Side-chain edits in a nanobody designed against a Leptospira SCP-2 protein

The starting design was a 113-residue nanobody modelled against one face of an SCP-2 sterol transfer family protein from Leptospira. Residues are numbered sequentially along each chain shown, rather than by an antibody scheme.

Target sequence: MEADNMINSTILECLTLFQEKVNENPRMKTLLKNWNPIILVESNDLNDKYFLTIKDTRIVDIQNNYSEDINHLIHLRANSENIVSVFSGKLNPANAFLNGTLEVFAQEKDQIKLDAISLVLWGI

Starting nanobody: EVQLVESGGGVVQPGGSLRLSCVASRIIFSSHQFAWYRQTPGNQRDWLATITTQGLTAYADSVKGRFTVSRDNAKNTVYLQMNSLRPEDTALYYCRDTSGGYWGQGTLVTVSS

The two are predicted to dock like this:
Amino acid sequence: MEADNMINSTILECLTLFQEKVNENPRMKTLLKNWNPIILVESNDLNDKYFLTIKDTRIVDIQNNYSEDINHLIHLRANSENIVSVFSGKLNPANAFLNGTLEVFAQEKDQIKLDAISLVLWGI
Amino acid sequence: EVQLVESGGGVVQPGGSLRLSCVASRIIFSSHQFAWYRQTPGNQRDWLATITTQGLTAYADSVKGRFTVSRDNAKNTVYLQMNSLRPEDTALYYCRDTSGGYWGQGTLVTVSS
């Protein structure tokens, strides 16, 4: 069974699979229209940082450094296990935020958008 | 319009190696992220590897340690080095411009004894 191998995947591998799932979903053309944030995903146990660039209704790049000023930042922070669970659809992000498992530093309108993305991808 | 042209596929024995190339045109290559996928008949395309604009790489568990993705920005080319090939690696291999949302035509790899 491949489940143990997927659990051992790095945050970057998980975010790359998430990027694929977002970029291939045709409902994202409406959901992400005119929404161009940078999403910082930070692991508090590994001190890894990944910046997802959203542009043109897609995640167009993933970087571990970002040197430019960010006008529209969304910051998500959790331990590595919970990051993987959220971005693979195994953990409801709204519930994780409410119980403190996932820290979300974002405006309310962006939190609504993030919840909608999870609903579109996984029904949660 | 963007064109992605894969090459380097062929027939190889188990344990052998192949290097696939994907030449991209009509983009600013250094600002695009690329990925490799493969597909067997009747199945969806499976993600294999990604290389970001900064050169970060990620791999599916099924190919980790055997496949290496790389890029040469001067040649507008993405590579997939495939080592220790197995019969189950037999597939049509696709290059994808992840940033632009484009697919190549695919190149066939057959691993048989």

The nanobody lay across a helix and a neighbouring strand. On the helix, binder A58 rested against target L12 and E13, binder W47 and T50 covered target T16, and binder Y37 hydrogen-bonded to target E20. Binder K64 formed a salt bridge with target E13, although binder D61 brought a like charge nearby. Along the strand, binder S99 in CDR3 engaged target R58 and V60, while binder T53, Q54 and L56 in CDR2 met target D61, Q63 and N64. Binder Q33 in CDR1 linked helix and strand.

Binding was never measured, and every structure and outcome here is a computed prediction. Each mutant was made from, and compared with, the best design so far, called the template. All edits refer to the binder.

Mutant 1. A58I+G100E was predicted to bind much more weakly. Binder A58 had sat against target L12 and E13, and G100 in CDR3 had only grazed target R58. The mutant could not be placed reliably. Isoleucine may have crowded the helix, or glutamate may have restricted the flexible loop, but the two effects could not be separated.

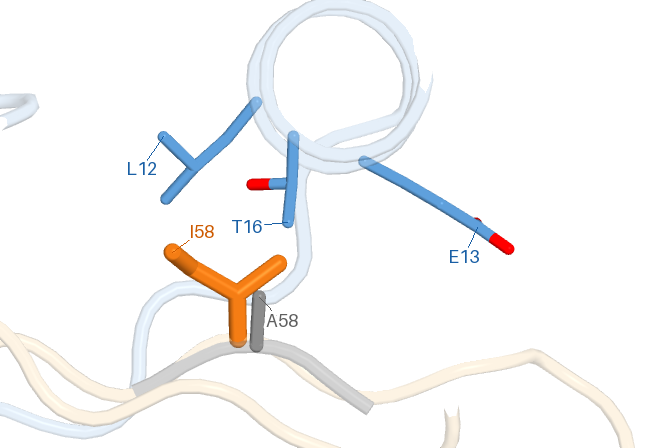
A58I beside target L12, E13 and T16, with the old side chain in gray, the new one in orange and target residues in blue. Each close-up shows one of several predicted models, with close polar atoms joined by dashes; the description keeps to bonds found in a majority of the models.

Mutant 2. With A58G, predicted affinity decreased. Glycine removed the methyl group that had touched target L12 and E13, and no dependable pose emerged. Lost packing and a looser backbone were both plausible causes.

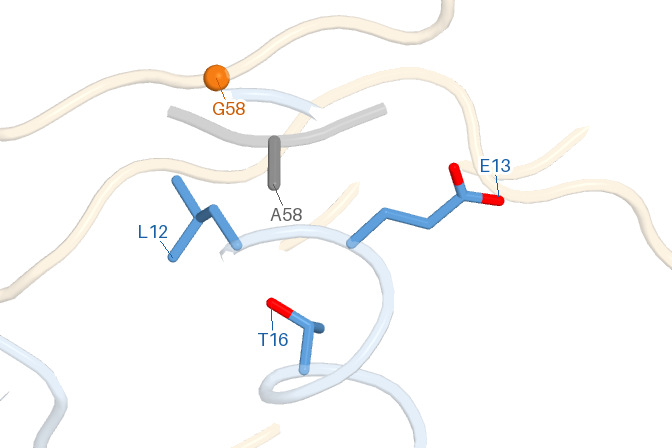
A58G with target L12, E13 and T16.

Mutant 3. A58V was predicted to boost binding. Valine kept alanine's contacts with target L12 and E13 and also reached target T16, while binder Q54 gained a hydrogen bond to the backbone of target N65. A compact, branched hydrocarbon apparently filled the space against the helix more completely. This mutant became the template.

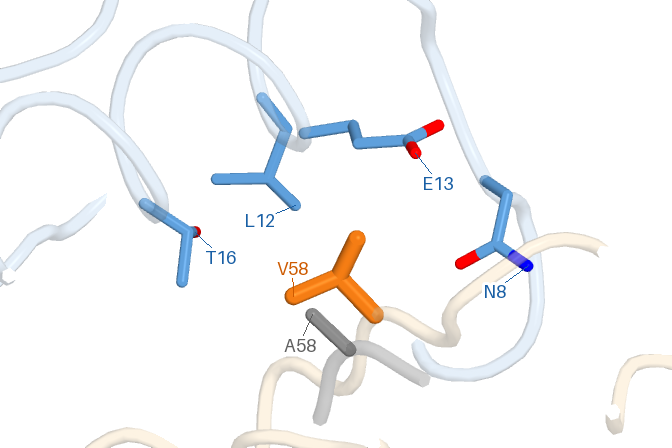
A58V among target N8, L12, E13 and T16.

Mutant 4. T53S+S99R increased predicted affinity. Binder S53 retained threonine's hydrogen bonding to target D61 but gave up its packing there, and binder Q33 now packed on that aspartate. Binder R99 still lay against target V60, though it lost serine's backbone hydrogen bonding and approached the like charge of target K55. Binder T98 took over the bond to target R58, binder Q54 bonded further to target N65, and binder D61 no longer sat close to target E13. The benefit may have come from this wider settling. Both edits entered the template.

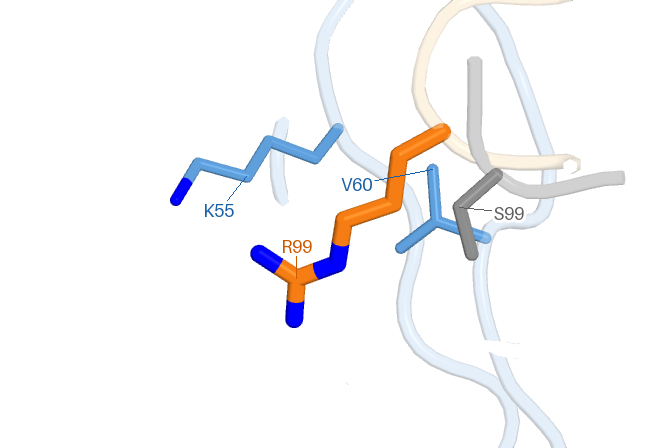
S99R beside target K55 and V60.

Mutant 5. Q33H+R96W was predicted to diminish binding sharply. Binder Q33 had hydrogen-bonded to target Q19 and the backbone of target I62, and R96 in CDR3 had been near the like-charged target R58. The mutant docked differently, with H33 against target I112, D115, A116 and L119, and W96 just brushing target N92 and N95. Losing glutamine's bridge between helix and strand, or adding tryptophan's bulk, may have dislodged it.

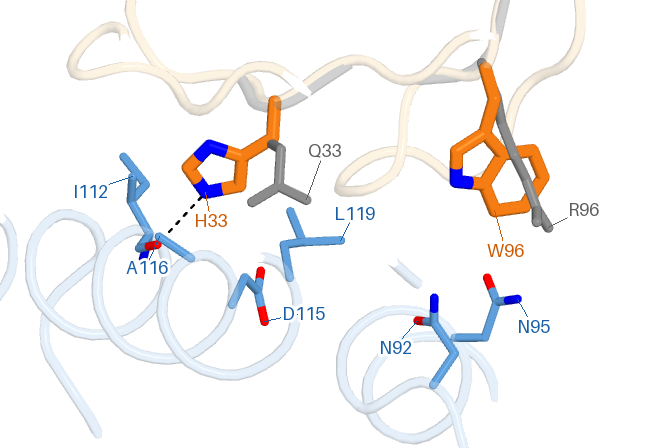
Q33H and R96W near target N92, N95, I112, D115, A116 and L119, with the old binder laid onto the new pose.

Mutant 6. R96K+R99I was predicted to bind more weakly. Binder K96 exchanged arginine's proximity to target R58 for salt bridges with target E20 and E24. Binder I99 kept the packing on target V60 and made a backbone hydrogen bond to target R58. However, the pose shifted, binder Q33 lost its hold on target D61 and I62, and binder Y37 stopped packing on target E20. The better charge pairing seemingly did not repay those losses.

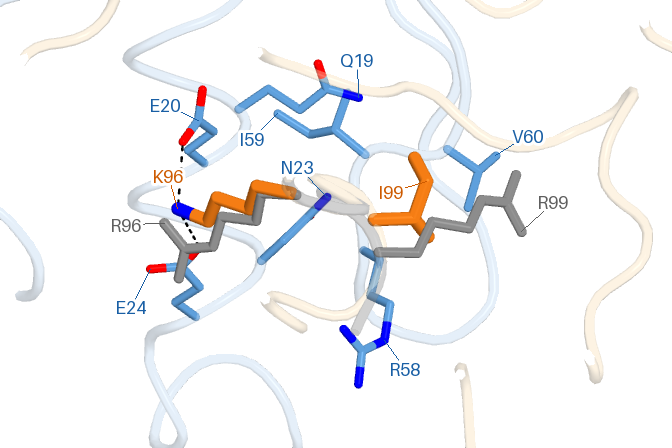
R96K and R99I near target E20, E24, R58 and V60, with the old binder laid onto the new pose.

Mutant 7. Predicted affinity fell steeply with Q54K+R99N. Binder Q54 had packed on target Q63 and hydrogen-bonded to target N64 and N65, while R99 had covered target V60. No convincing pose remained. Lysine cannot accept hydrogen bonds as an amide does, and asparagine offers little nonpolar surface, so either edit could have contributed.

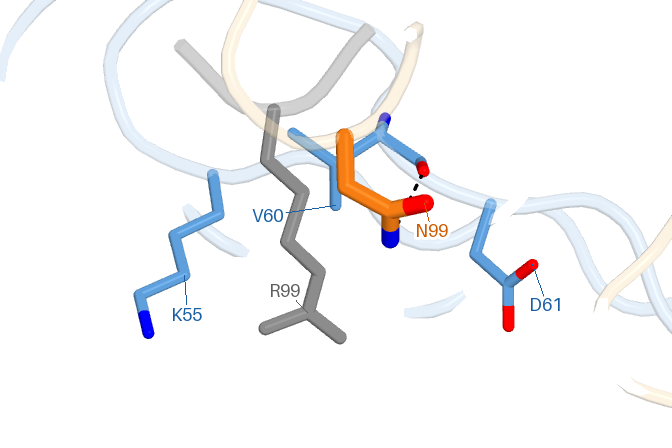
R99N with target K55, V60 and D61.

Mutant 8. S53K was predicted to diminish binding greatly. Lysine formed a salt bridge with target D61 and packed on it and on target Q63, but serine's hydrogen bonding disappeared. Binder Q33 and T52 also lost their packing on target D61 and I62, respectively, and binder D61 again approached target E13. A short hydroxyl side chain probably allowed a closer fit to the strand than a long, charged one.

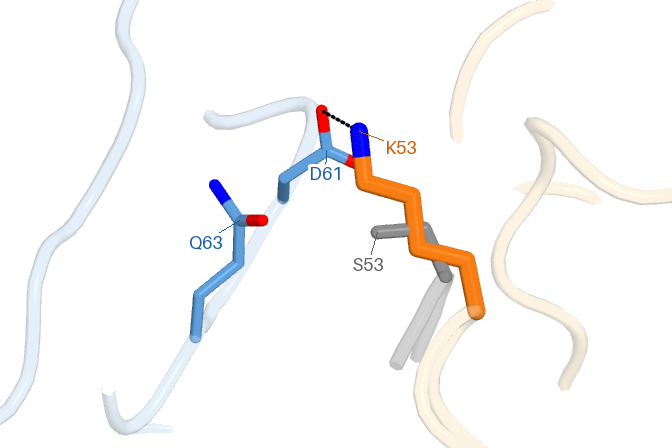
S53K beside target D61 and Q63.

Mutant 9. T52V+L56Y brought a large decrease in predicted affinity. In CDR2, T52 had rested on target I62, and L56 on target L12 and N64. The mutant had no trustworthy placement. Valine preserved threonine's shape without its hydroxyl, while tyrosine introduced a large ring, and either change might have spoiled the fit.

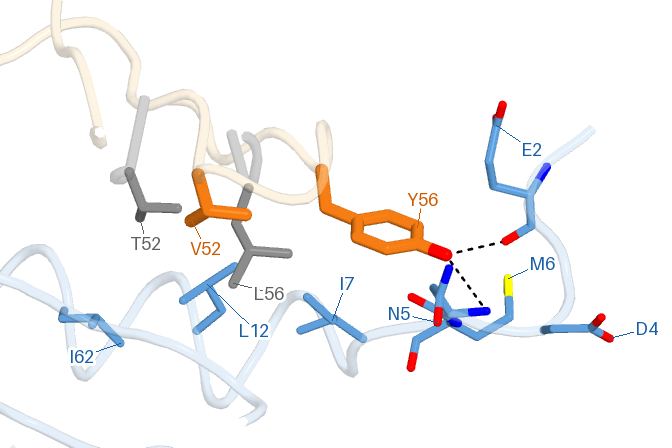
T52V and L56Y near target I7, L12 and I62.

Mutant 10. S31Y was predicted to bind far more weakly. Serine in CDR1 had only skimmed target D61, and tyrosine made no lasting contact. Elsewhere, binder Q54 lost a hydrogen bond to target N65, as did binder T98 to target R58. The contacts at the edited position did not explain so large an effect.

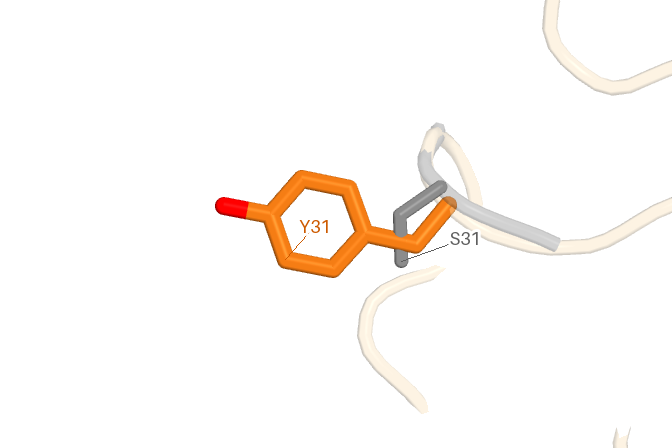
S31Y, with no target residue close enough to be drawn.

Mutant 11. For T50R+S53D, predicted affinity decreased greatly. Binder T50 had packed on target T16, and S53 had hydrogen-bonded to target D61. The pose became uncertain. Arginine may have been too large for the space by the helix, and aspartate would have faced another negative charge.

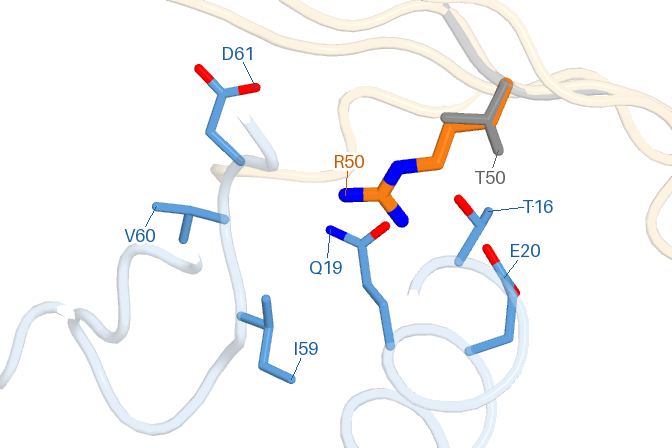
T50R near target T16, Q19, E20 and V60, with the mutant laid onto the earlier design's pose.

Mutant 12. L56V was predicted to diminish binding severely. Leucine had spanned target L12 and N64, whereas the valine mutant found no reliable pose. Valine is also hydrophobic, but it is shorter and branches nearer the backbone, suggesting that leucine's reach and shape mattered.

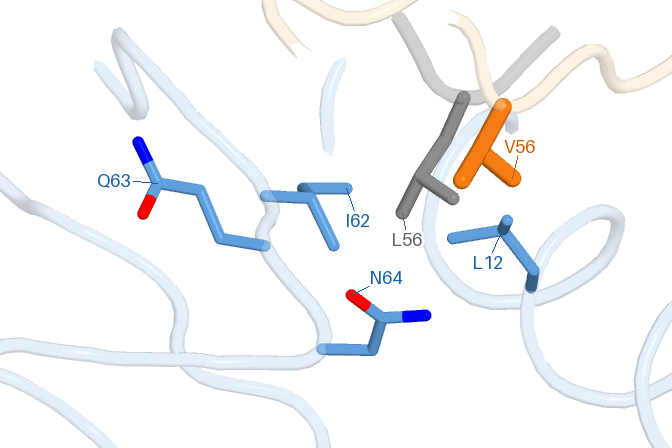
L56V with target L12, I62, Q63 and N64.

Mutant 13. V58K was predicted to bind much more weakly. Valine had fitted against target L12, E13 and T16. Although lysine might in principle have paired with target E13, no credible complex was obtained. Together with the earlier edits here, this suggested a snug site suited to a small nonpolar side chain.

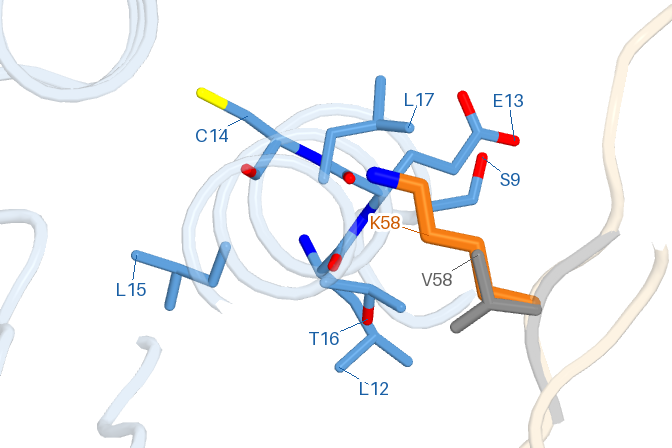
V58K near target L12, E13 and T16, with the mutant laid onto the earlier design's pose.

Mutant 14. Q54N+R99K was predicted to bind more tightly. Binder N54 still packed on target Q63, but hydrogen-bonded to target N64 in place of glutamine's bonds to the loop backbone and target N65. Binder K99 stayed on target V60 and near target K55, and gained a backbone hydrogen bond to target R58. Each edit kept its chemical class in a smaller form, which may have eased the fit, though neither was tested alone. The pair was carried forward in the template.

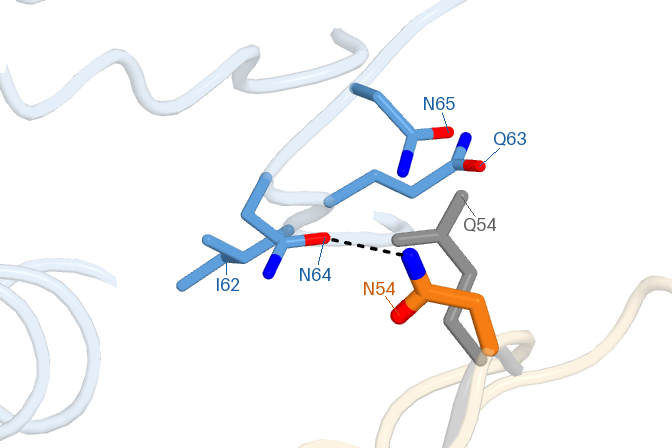
Q54N beside target I62, Q63, N64 and N65.

Mutant 15. G55D+G100Y decreased predicted affinity. Binder G55 in CDR2 had made no persistent contact, and aspartate merely brushed target N5. Binder Y100, like glycine before it, scarcely met target R58, though binder L56 gained packing on target Y50. The contacts offered no clear explanation, but replacing glycines can strain a loop.

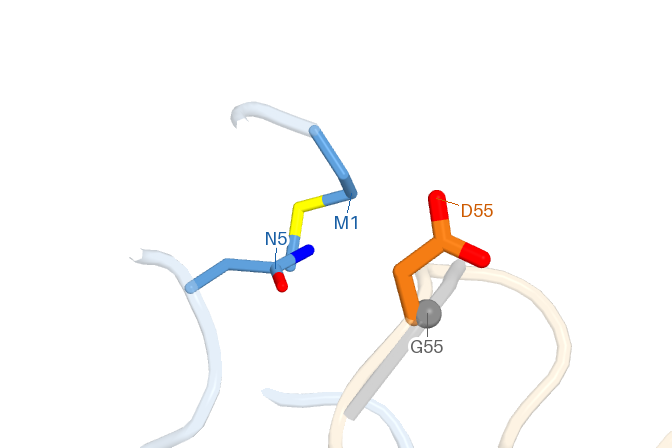
G55D with target M1 and N5.

Mutant 16. With G101P, predicted affinity dropped markedly. Glycine's faint contact with target R58 vanished, and binder T98 traded its packing on target V60 for a hydrogen bond to that residue's backbone. Proline's rigid ring may have reshaped CDR3.

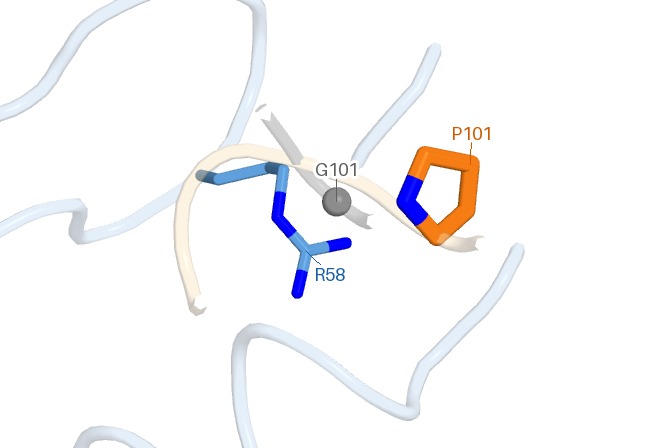
G101P near target R58.

Mutant 17. K99S+G100Y was predicted to diminish binding. Serine removed the like charge near target K55, kept the contacts with target R58 and V60, and added a hydrogen bond to the latter's backbone. Binder Y100, replacing a glycine that had made little contact, hydrogen-bonded to target D56 and packed on it and on target V60. Yet binder Y37 let go of target E20, and binder Q33 stopped packing on target D61. Gains around CDR3 apparently came at the expense of the central interface.

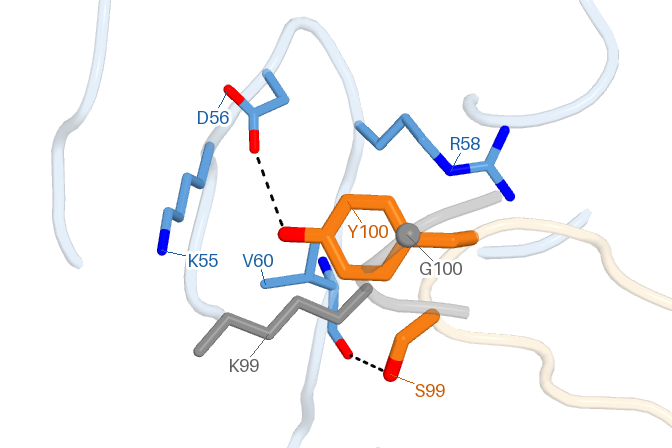
K99S and G100Y among target K55, D56, R58 and V60.

Mutant 18. S53N+T98F was predicted to bind far more weakly. Binder S53 had hydrogen-bonded to target D61, while T98 had bonded through its backbone to target R58 and packed on target V60. The mutant could not be positioned with confidence. Both replacements were larger, and either may have held the binder away from the strand.

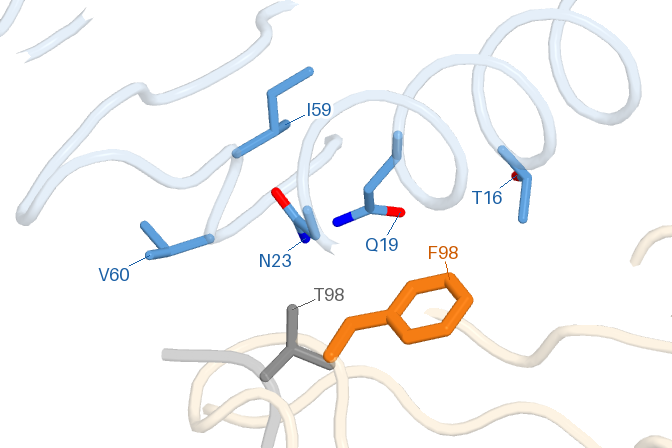
T98F near target T16, Q19, N23, I59 and V60.

The best design overall was mutant 14, which differed from the start by T53S+Q54N+A58V+S99K. It was predicted to bind much more tightly than the starting nanobody, with moderate confidence in the modelled interface.

Final nanobody: EVQLVESGGGVVQPGGSLRLSCVASRIIFSSHQFAWYRQTPGNQRDWLATITSNGLTVYADSVKGRFTVSRDNAKNTVYLQMNSLRPEDTALYYCRDTKGGYWGQGTLVTVSS

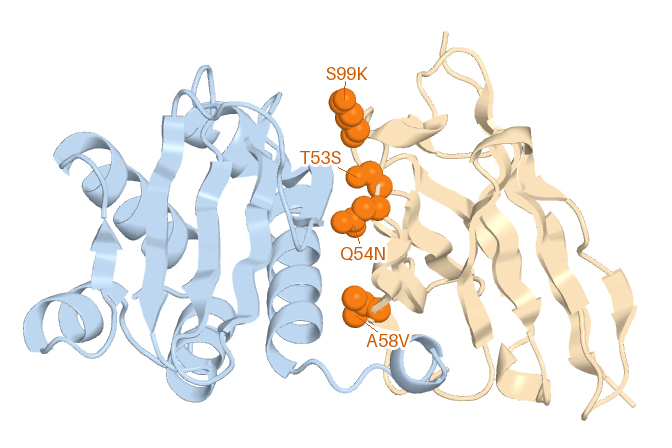
The whole final complex, with the target in pale blue, the binder in pale orange and the side chains that differ from the start as orange spheres.

The predictions favored a binder that held the helix and strand together with closely fitted side chains. Against target L12, E13 and T16, they favored valine at binder position 58, the only improvement traced to a single edit, and leucine at position 56. Binder W47 and T50 completed the packing on the helix, Y37 hydrogen-bonded to target E20, and K64 paired with target E13.

Along the strand and the following loop, the favored residues were mostly polar: glutamine at binder position 33 bridging target Q19 and I62, threonine at 52 against target I62, a small hydroxyl at 53 for target D61, and a neutral amide at 54 for target Q63 and N64. Binder T98 and K99 supplied backbone hydrogen bonds to target R58 and packing on target V60, with lysine tolerated despite the nearby target K55.

The predictions argued against long, charged side chains at binder positions 53 and 58, a shorter residue at 56, tyrosine at 31 and proline at 101. Every mutant that replaced binder G100 also fared worse, although each carried another edit. New salt bridges or aromatic contacts were not favored when they came with the loss of existing contacts to target E20, D61 or I62.